Target, a HicB family antitoxin of a type II toxin-antitoxin system from Bacillota: MKNNSYVYPAILSYESDGISIEFPDLPGCLPCANNIDEAIKNSKEAMALHLYDLEESNKEIPEPSSIDNIKLEKNETLLLVKVNMSLFRDDILNGKKEAPPPCTAGEDFKTVNPPHSS

Starting minibinder, 64 residues: SMREDIKKVTIDEVKEEIKDYPEEKQERIIKKAEELFDEEFEEAEKLGYAVVVPDALDLIEKAQ

Folding the sequences together gives this model.
Amino acid sequence: MKNNSYVYPAILSYESDGISIEFPDLPGCLPCANNIDEAIKNSKEAMALHLYDLEESNKEIPEPSSIDNIKLEKNETLLLVKVNMSLFRDDILNGKKEAPPPCTAGEDFKTVNPPHSS
Amino acid sequence: SMREDIKKVTIDEVKEEIKDYPEEKQERIIKKAEELFDEEFEEAEKLGYAVVVPDALDLIEKAQ
């Protein structure tokens, strides 16, 4: 589907050594950051790349969870991240950005691989 | 604040995407994008969302 904007919740977890980010609806979309500015940028880029990969692979796009169903811990913040995919796709087609790698490169959820720096 | 952090990141992305435009055009787009950011952020707050991250490319499109 072309020309769609997507909106998904992202959970930022503030930890002693940085910020971990997860999208409840996008398994494997797990960026991290050292500060809030980086977390915002990485969340948008990771979400866009993950969705682009799903689209190009003709996979079903998950429905976004309702924010009412998301429970946060005290060290967590909920961002509602919006991405305009039509403009993102144009940037890729014009050579402004490389096509995203598959988001499963070393993130295999079927194995015991903790999301730590390794 | 979180709003200020998100706005800075978003508007910086707008500036980067339009850096090749004439300076007067850049200024107009940036000013409009800041207004559009505020509208979207405030609407999300009214709906009970604490933090929305508007899309910089979408703001540029709407600002033109």

The site centres on a target strand, L79 to N84, which pairs backbone to backbone with the binder's loop around V51 and V53. Binder helix 1 lies against the target helix bearing I36, D37, I40 and K44, while helix 2 reaches target K82 and helix 3 meets target N84 and L87. All structures and binding outcomes here are computed predictions, not laboratory measurements.

Each trial mutates the baseline, the best design so far.

## Trial 1: M2E

Binder M2, in helix 1, rests against target I36. Can glutamate take its place?

The variant is expected to be a weaker binder and has no reliable modelled position on the target. A charge probably suits this hydrophobic contact poorly.

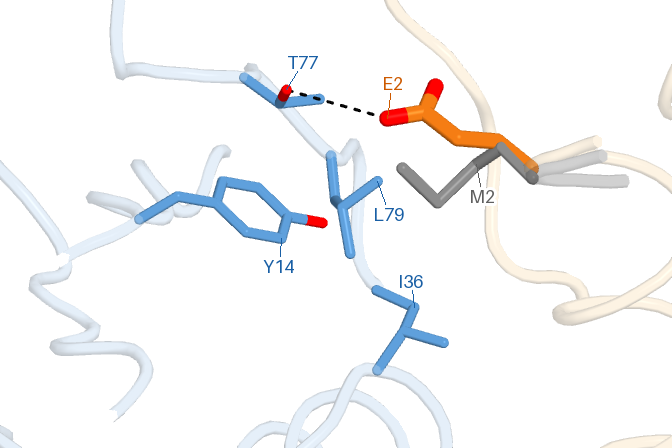
M2E near target Y14, I36, T77 and L79, with the old side chain gray, the new one orange and target residues blue. The close-ups each come from a single predicted structure, whose polar contacts are dashed; only those that persist from model to model count as bonds in the text.

## Trial 2: K8R

Binder K8, in helix 1, makes no lasting target contact. What does arginine do here?

It gives what is expected to be a stronger binder, and K8R enters the baseline. R8 forms a salt bridge with target D37, probably helped by arginine's longer reach and broad charged tip.

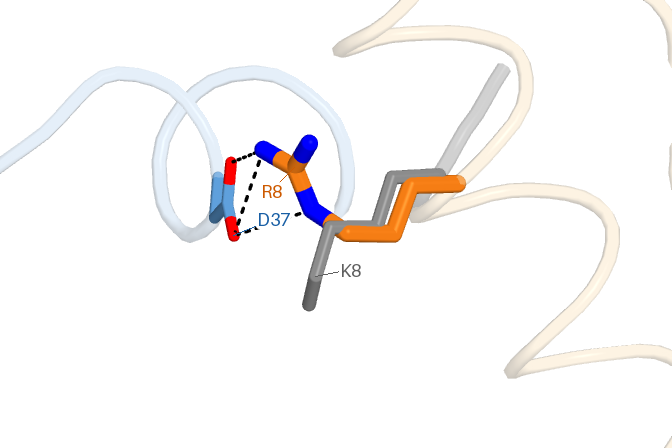
K8R beside target D37.

## Trial 3: R8Y

What if tyrosine replaces binder R8, the partner of target D37?

A much weaker binder is expected, so R8 stays. The complex cannot be modelled with confidence, but losing the charge pair is a plausible cause.

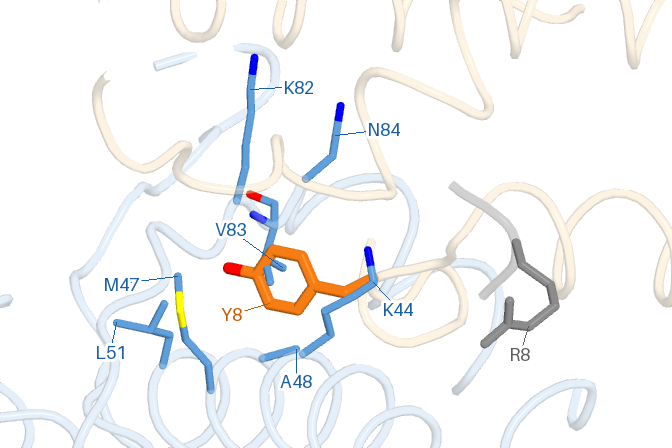
R8Y laid onto the earlier pose, with target K44, M47, K82 and N84.

## Trial 4: D55K and E61P

Binder loop residue D55 pairs with target K44, lies along K82 to N84 and hydrogen-bonds to the N84 backbone. Binder E61, in helix 3, touches target L87. How do lysine at 55 and proline at 61 fare?

Together they are expected to make a far weaker binder, with no dependable placement. Lysine may repel target K44 and proline may disturb the helix; their effects cannot be separated.

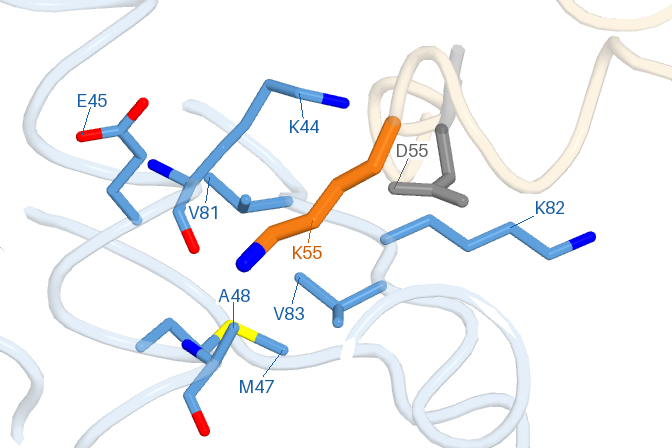
D55K laid onto the earlier pose, with target K44, E45, K82 and V83.

## Trial 5: E13W

In the baseline, helix 1 residue E13 forms a salt bridge with target K97. Does tryptophan change matters?

Predicted binding is about the same, and E13 stays. W13 lies against target K41 and K44, perhaps making up for the salt bridges that binder positions 13 and 17 lose with K97.

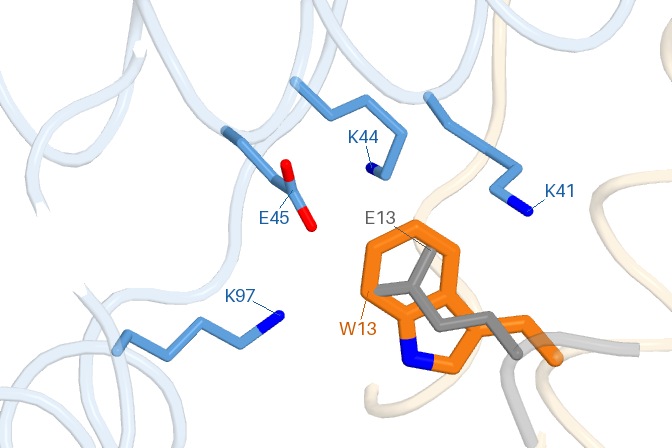
E13W with target K41, K44, E45 and K97.

## Trial 6: E40R and D58S

Binder E40, in helix 2, pairs with target K82, and binder D58, in helix 3, hydrogen-bonds to target N84. What follows from arginine at 40 and serine at 58?

This design is expected to be a much weaker binder, and its docking is uncertain. Repulsion from K82, serine's shorter reach, or both could be responsible.

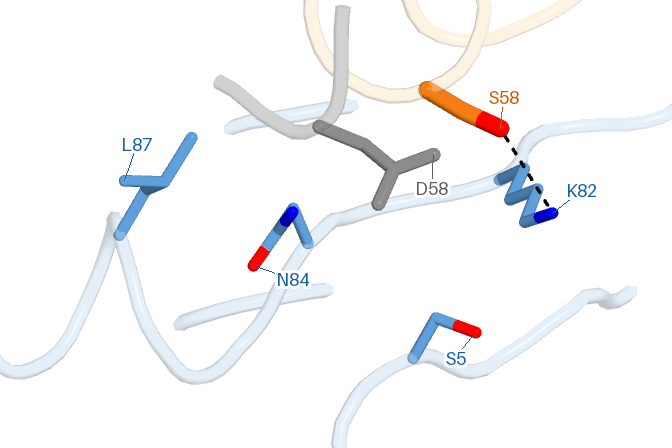
D58S with target S5, K82, N84 and L87.

## Trial 7: L57E and E61V

In binder helix 3, L57 sits against target L87 and F88, and E61 also touches L87. Can the hydrophobic and acidic positions trade places?

The prediction is a far weaker binder with no settled arrangement. Putting a charge against the hydrophobic patch is a likely cause, though neither mutation is tested alone.

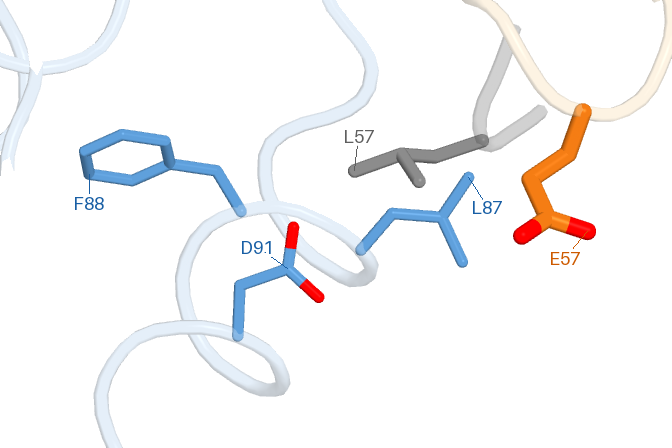
L57E with target L87, F88 and D91.

## Trial 8: E61T

How much does it matter if binder E61, next to target L87, becomes threonine?

The variant is expected to bind about equally well and is not kept. T61 only grazes L87, suggesting that this contact contributes little.

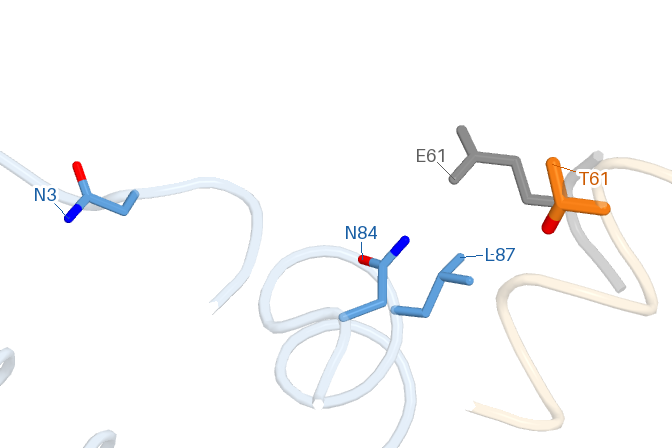
E61T with target N3, N84 and L87.

## Trial 9: V53S

Binder V53 nestles among target K44, L79 and V81, while its backbone bonds to L80 and K82. Will serine serve?

A much weaker binder is expected, and no convincing complex emerges. Small, polar serine probably leaves the hydrophobic pocket unfilled.

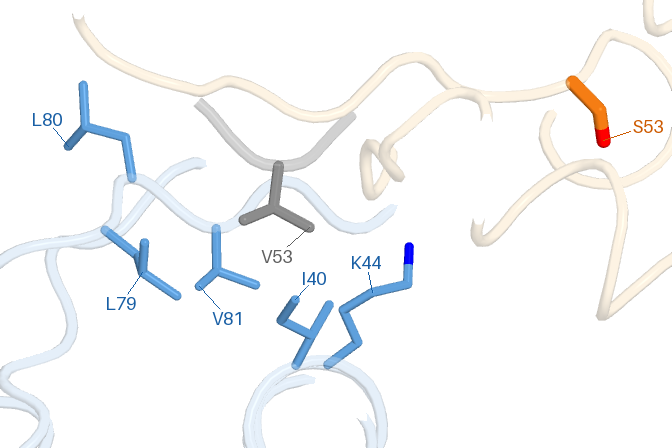
V53S laid onto the earlier pose, with target I40, K44, L79 and V81.

## Trial 10: V51P

Binder V51 touches target L79 and shares a backbone hydrogen bond with L80. What happens with proline in this loop?

The design is expected to be a stronger binder and becomes the baseline. P51 keeps both contacts, and binder M2 now reaches L79, although some contacts elsewhere disappear. Proline may hold the loop in its binding shape.

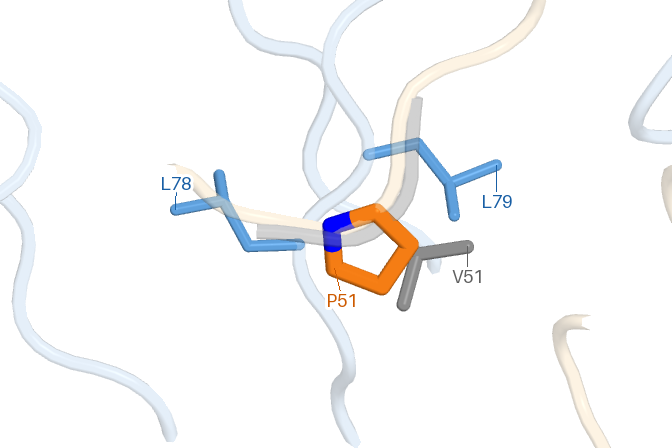
V51P with target L78 and L79.

## Trial 11: D5H and D58E

Binder D5, in helix 1, touches target I36 near the like charge of D37, and binder D58 bonds to target N84. What do histidine at 5 and glutamate at 58 bring?

A far stronger binder is expected, and both join the baseline. H5 keeps I36 and hydrogen-bonds to D37. E58 keeps N84 and adds a hydrogen bond to target S5, a salt bridge with K82 and contact with L87. Relieved repulsion and longer reach may both help, in unknown shares.

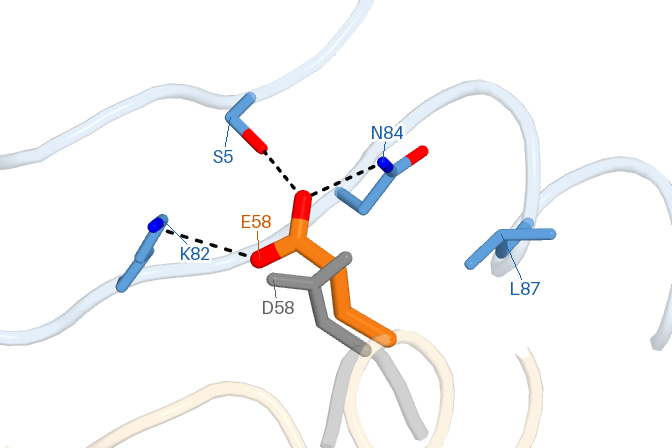
D58E with target S5, K82, N84 and L87.

## Trial 12: E58W

Binder E58 now engages target S5, K82, N84 and L87. Can tryptophan stand in?

The result is expected to be a much weaker binder. W58 holds no steady contact, which suggests that this largely polar spot needs glutamate's charge and hydrogen bonds more than bulk.

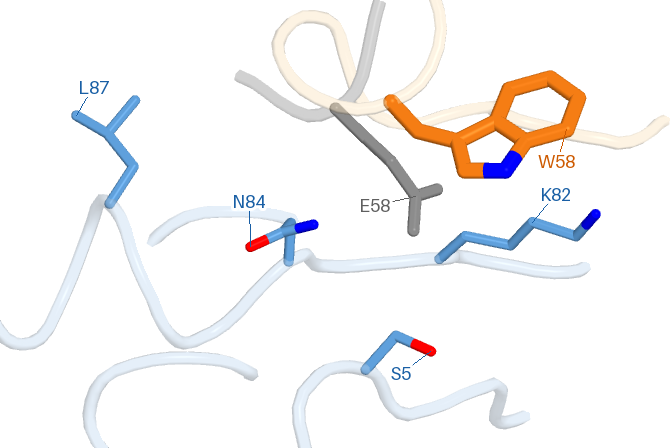
E58W with target S5, K82, N84 and L87.

## Trial 13: I6L

Binder I6, in helix 1, leans on target I40. How does its isomer leucine compare?

With leucine, a far weaker binder is predicted. L6 still meets I40, so the local contacts do not explain the drop. Binder Y49 loses target I67 and L80, possibly reflecting a wider shift.

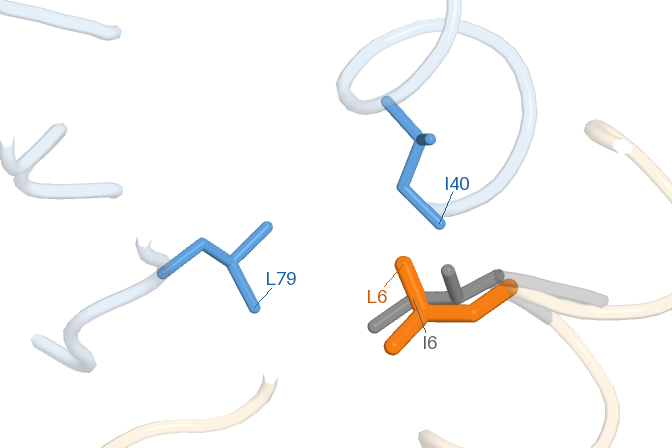
I6L with target I40 and L79.

## Trial 14: E40R and E58M

Binder E40 and E58 both pair with target K82, and E58 also meets target S5, N84 and L87. What if they become arginine and methionine?

The pair is expected to make a much weaker binder, which cannot be placed reliably. K82 loses both acidic partners, a plausible cause that singles out neither mutation.

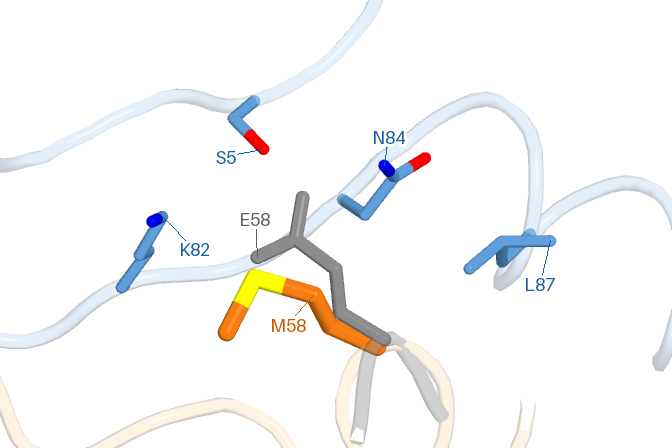
E58M laid onto the earlier pose, with target S5, K82, N84 and L87.

## Trial 15: V53D

Binder V53 now touches target I40, K44, L79 and V81. Does aspartate suit these neighbours?

It is expected to give a far weaker binder. D53 gains a salt bridge with K44 and keeps the backbone bond to target L80, but loses the one to K82. The charge pair apparently cannot replace hydrophobic packing.

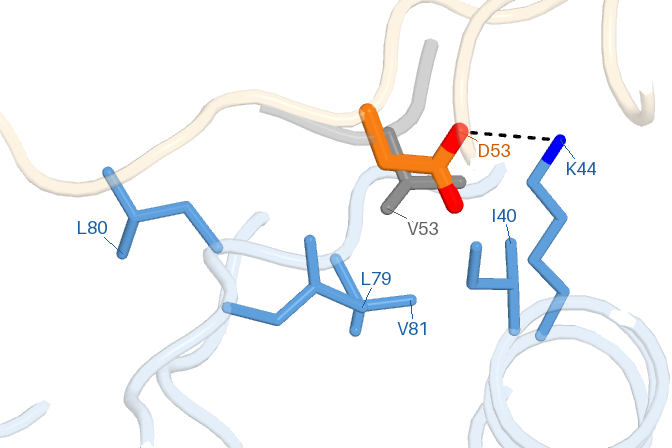
V53D with target I40, K44, L79 and V81.

## Trial 16: H5R and V53I

Binder H5 contacts target I36 and D37, and binder V53 fills the pocket by target L79 and V81. How do arginine at 5 and isoleucine at 53 perform?

A weaker binder is expected. R5 keeps I36 and forms a salt bridge with D37, and I53 retains valine's contacts, but binder D55 stops packing against target N84. Extra bulk at either position may matter; the contacts give no clear answer.

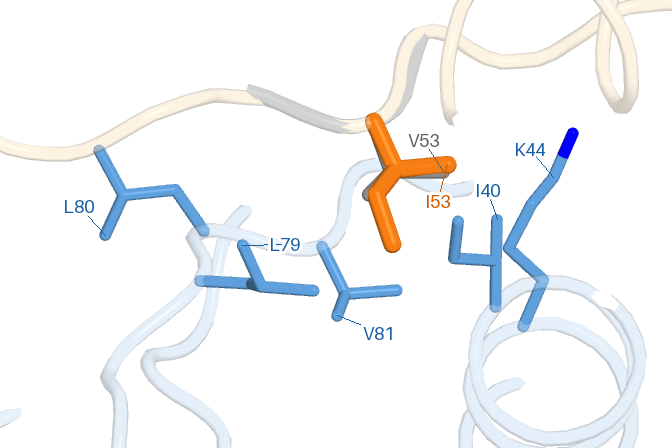
V53I with target I40, K44, L79 and V81.

## Trial 17: V53F and L57P

Binder V53 occupies its pocket and bonds to the target strand, while binder L57 touches target L87 and D91. What comes of phenylalanine at 53 and proline at 57?

This combination is expected to be a much weaker binder. F53 loses target I40 and the backbone bonds to L80 and K82, and P57 touches N84 and L87. The ring may push the loop off the strand, and proline may contribute.

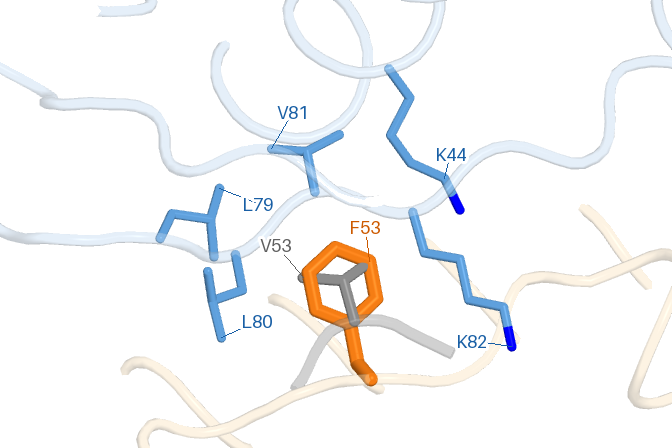
V53F with the old binder laid onto the new pose, near target K44 and L79 to K82.

## Trial 18: L57Y

What about tyrosine for binder L57, which rests on target L87 and D91?

The variant is expected to be a weaker binder. Y57 keeps L87 and hydrogen-bonds to target D91 and K97, while binder E17 loses its salt bridge with target K96. The new bonds may not repay the loss of leucine's fit.

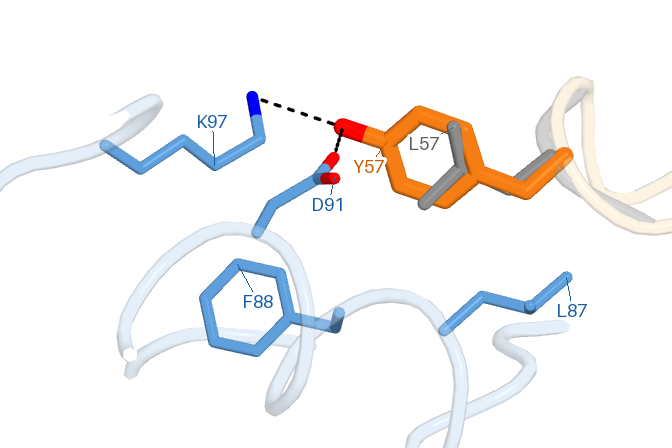
L57Y with target L87, F88, D91 and K97.

## Trial 19: D55Q

Binder D55 touches target V83 and N84 and bonds to the N84 backbone. Is neutral, longer glutamine equivalent?

A weaker binder is predicted. Q55 preserves those contacts, but binder V53 loses target I40, and binder E58 loses target S5 and K82. Glutamine may nudge these neighbours out of place.

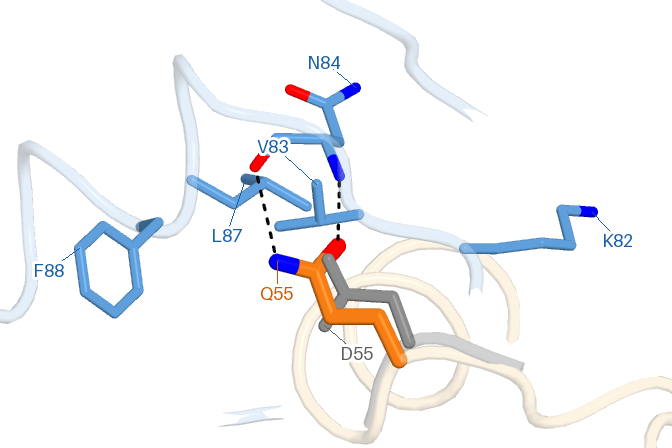
D55Q with target K82, V83, N84 and L87.

## The final design

The best design carries D5H, K8R, V51P and D58E, and is expected to be a far stronger binder than the start.

Final sequence: SMREHIKRVTIDEVKEEIKDYPEEKQERIIKKAEELFDEEFEEAEKLGYAPVVPDALELIEKAQ

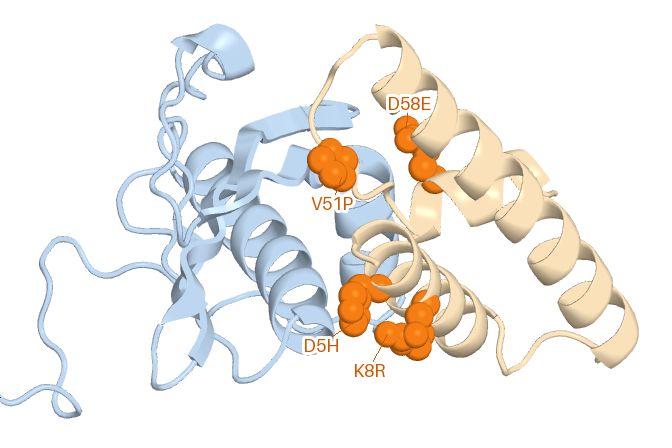
The final complex, with the target pale blue, the binder pale orange and side chains that differ from the start as orange spheres.

The predictions favor a binder loop paired with the backbone of target L80 and K82, with proline at 51, compact hydrophobic valine at 53 and aspartate at 55. In helix 1, they favor M2 and I6 against target I36 and I40, with R8 and probably H5 facing the acidic D37. Elsewhere they favor leucine at 57 against target L87, glutamate at 58 reaching target S5, K82 and N84, and probably an acid at binder position 40.

Binder positions 13 and 61 each tolerate a substitution without predicted gain. The predictions argue against polar residues at 53, glutamate at 2, leucine at 6 and large aromatics at 8, 57 or 58. Paired mutations also suggest avoiding extra bulk at 53 and positive charges facing target K44 or K82.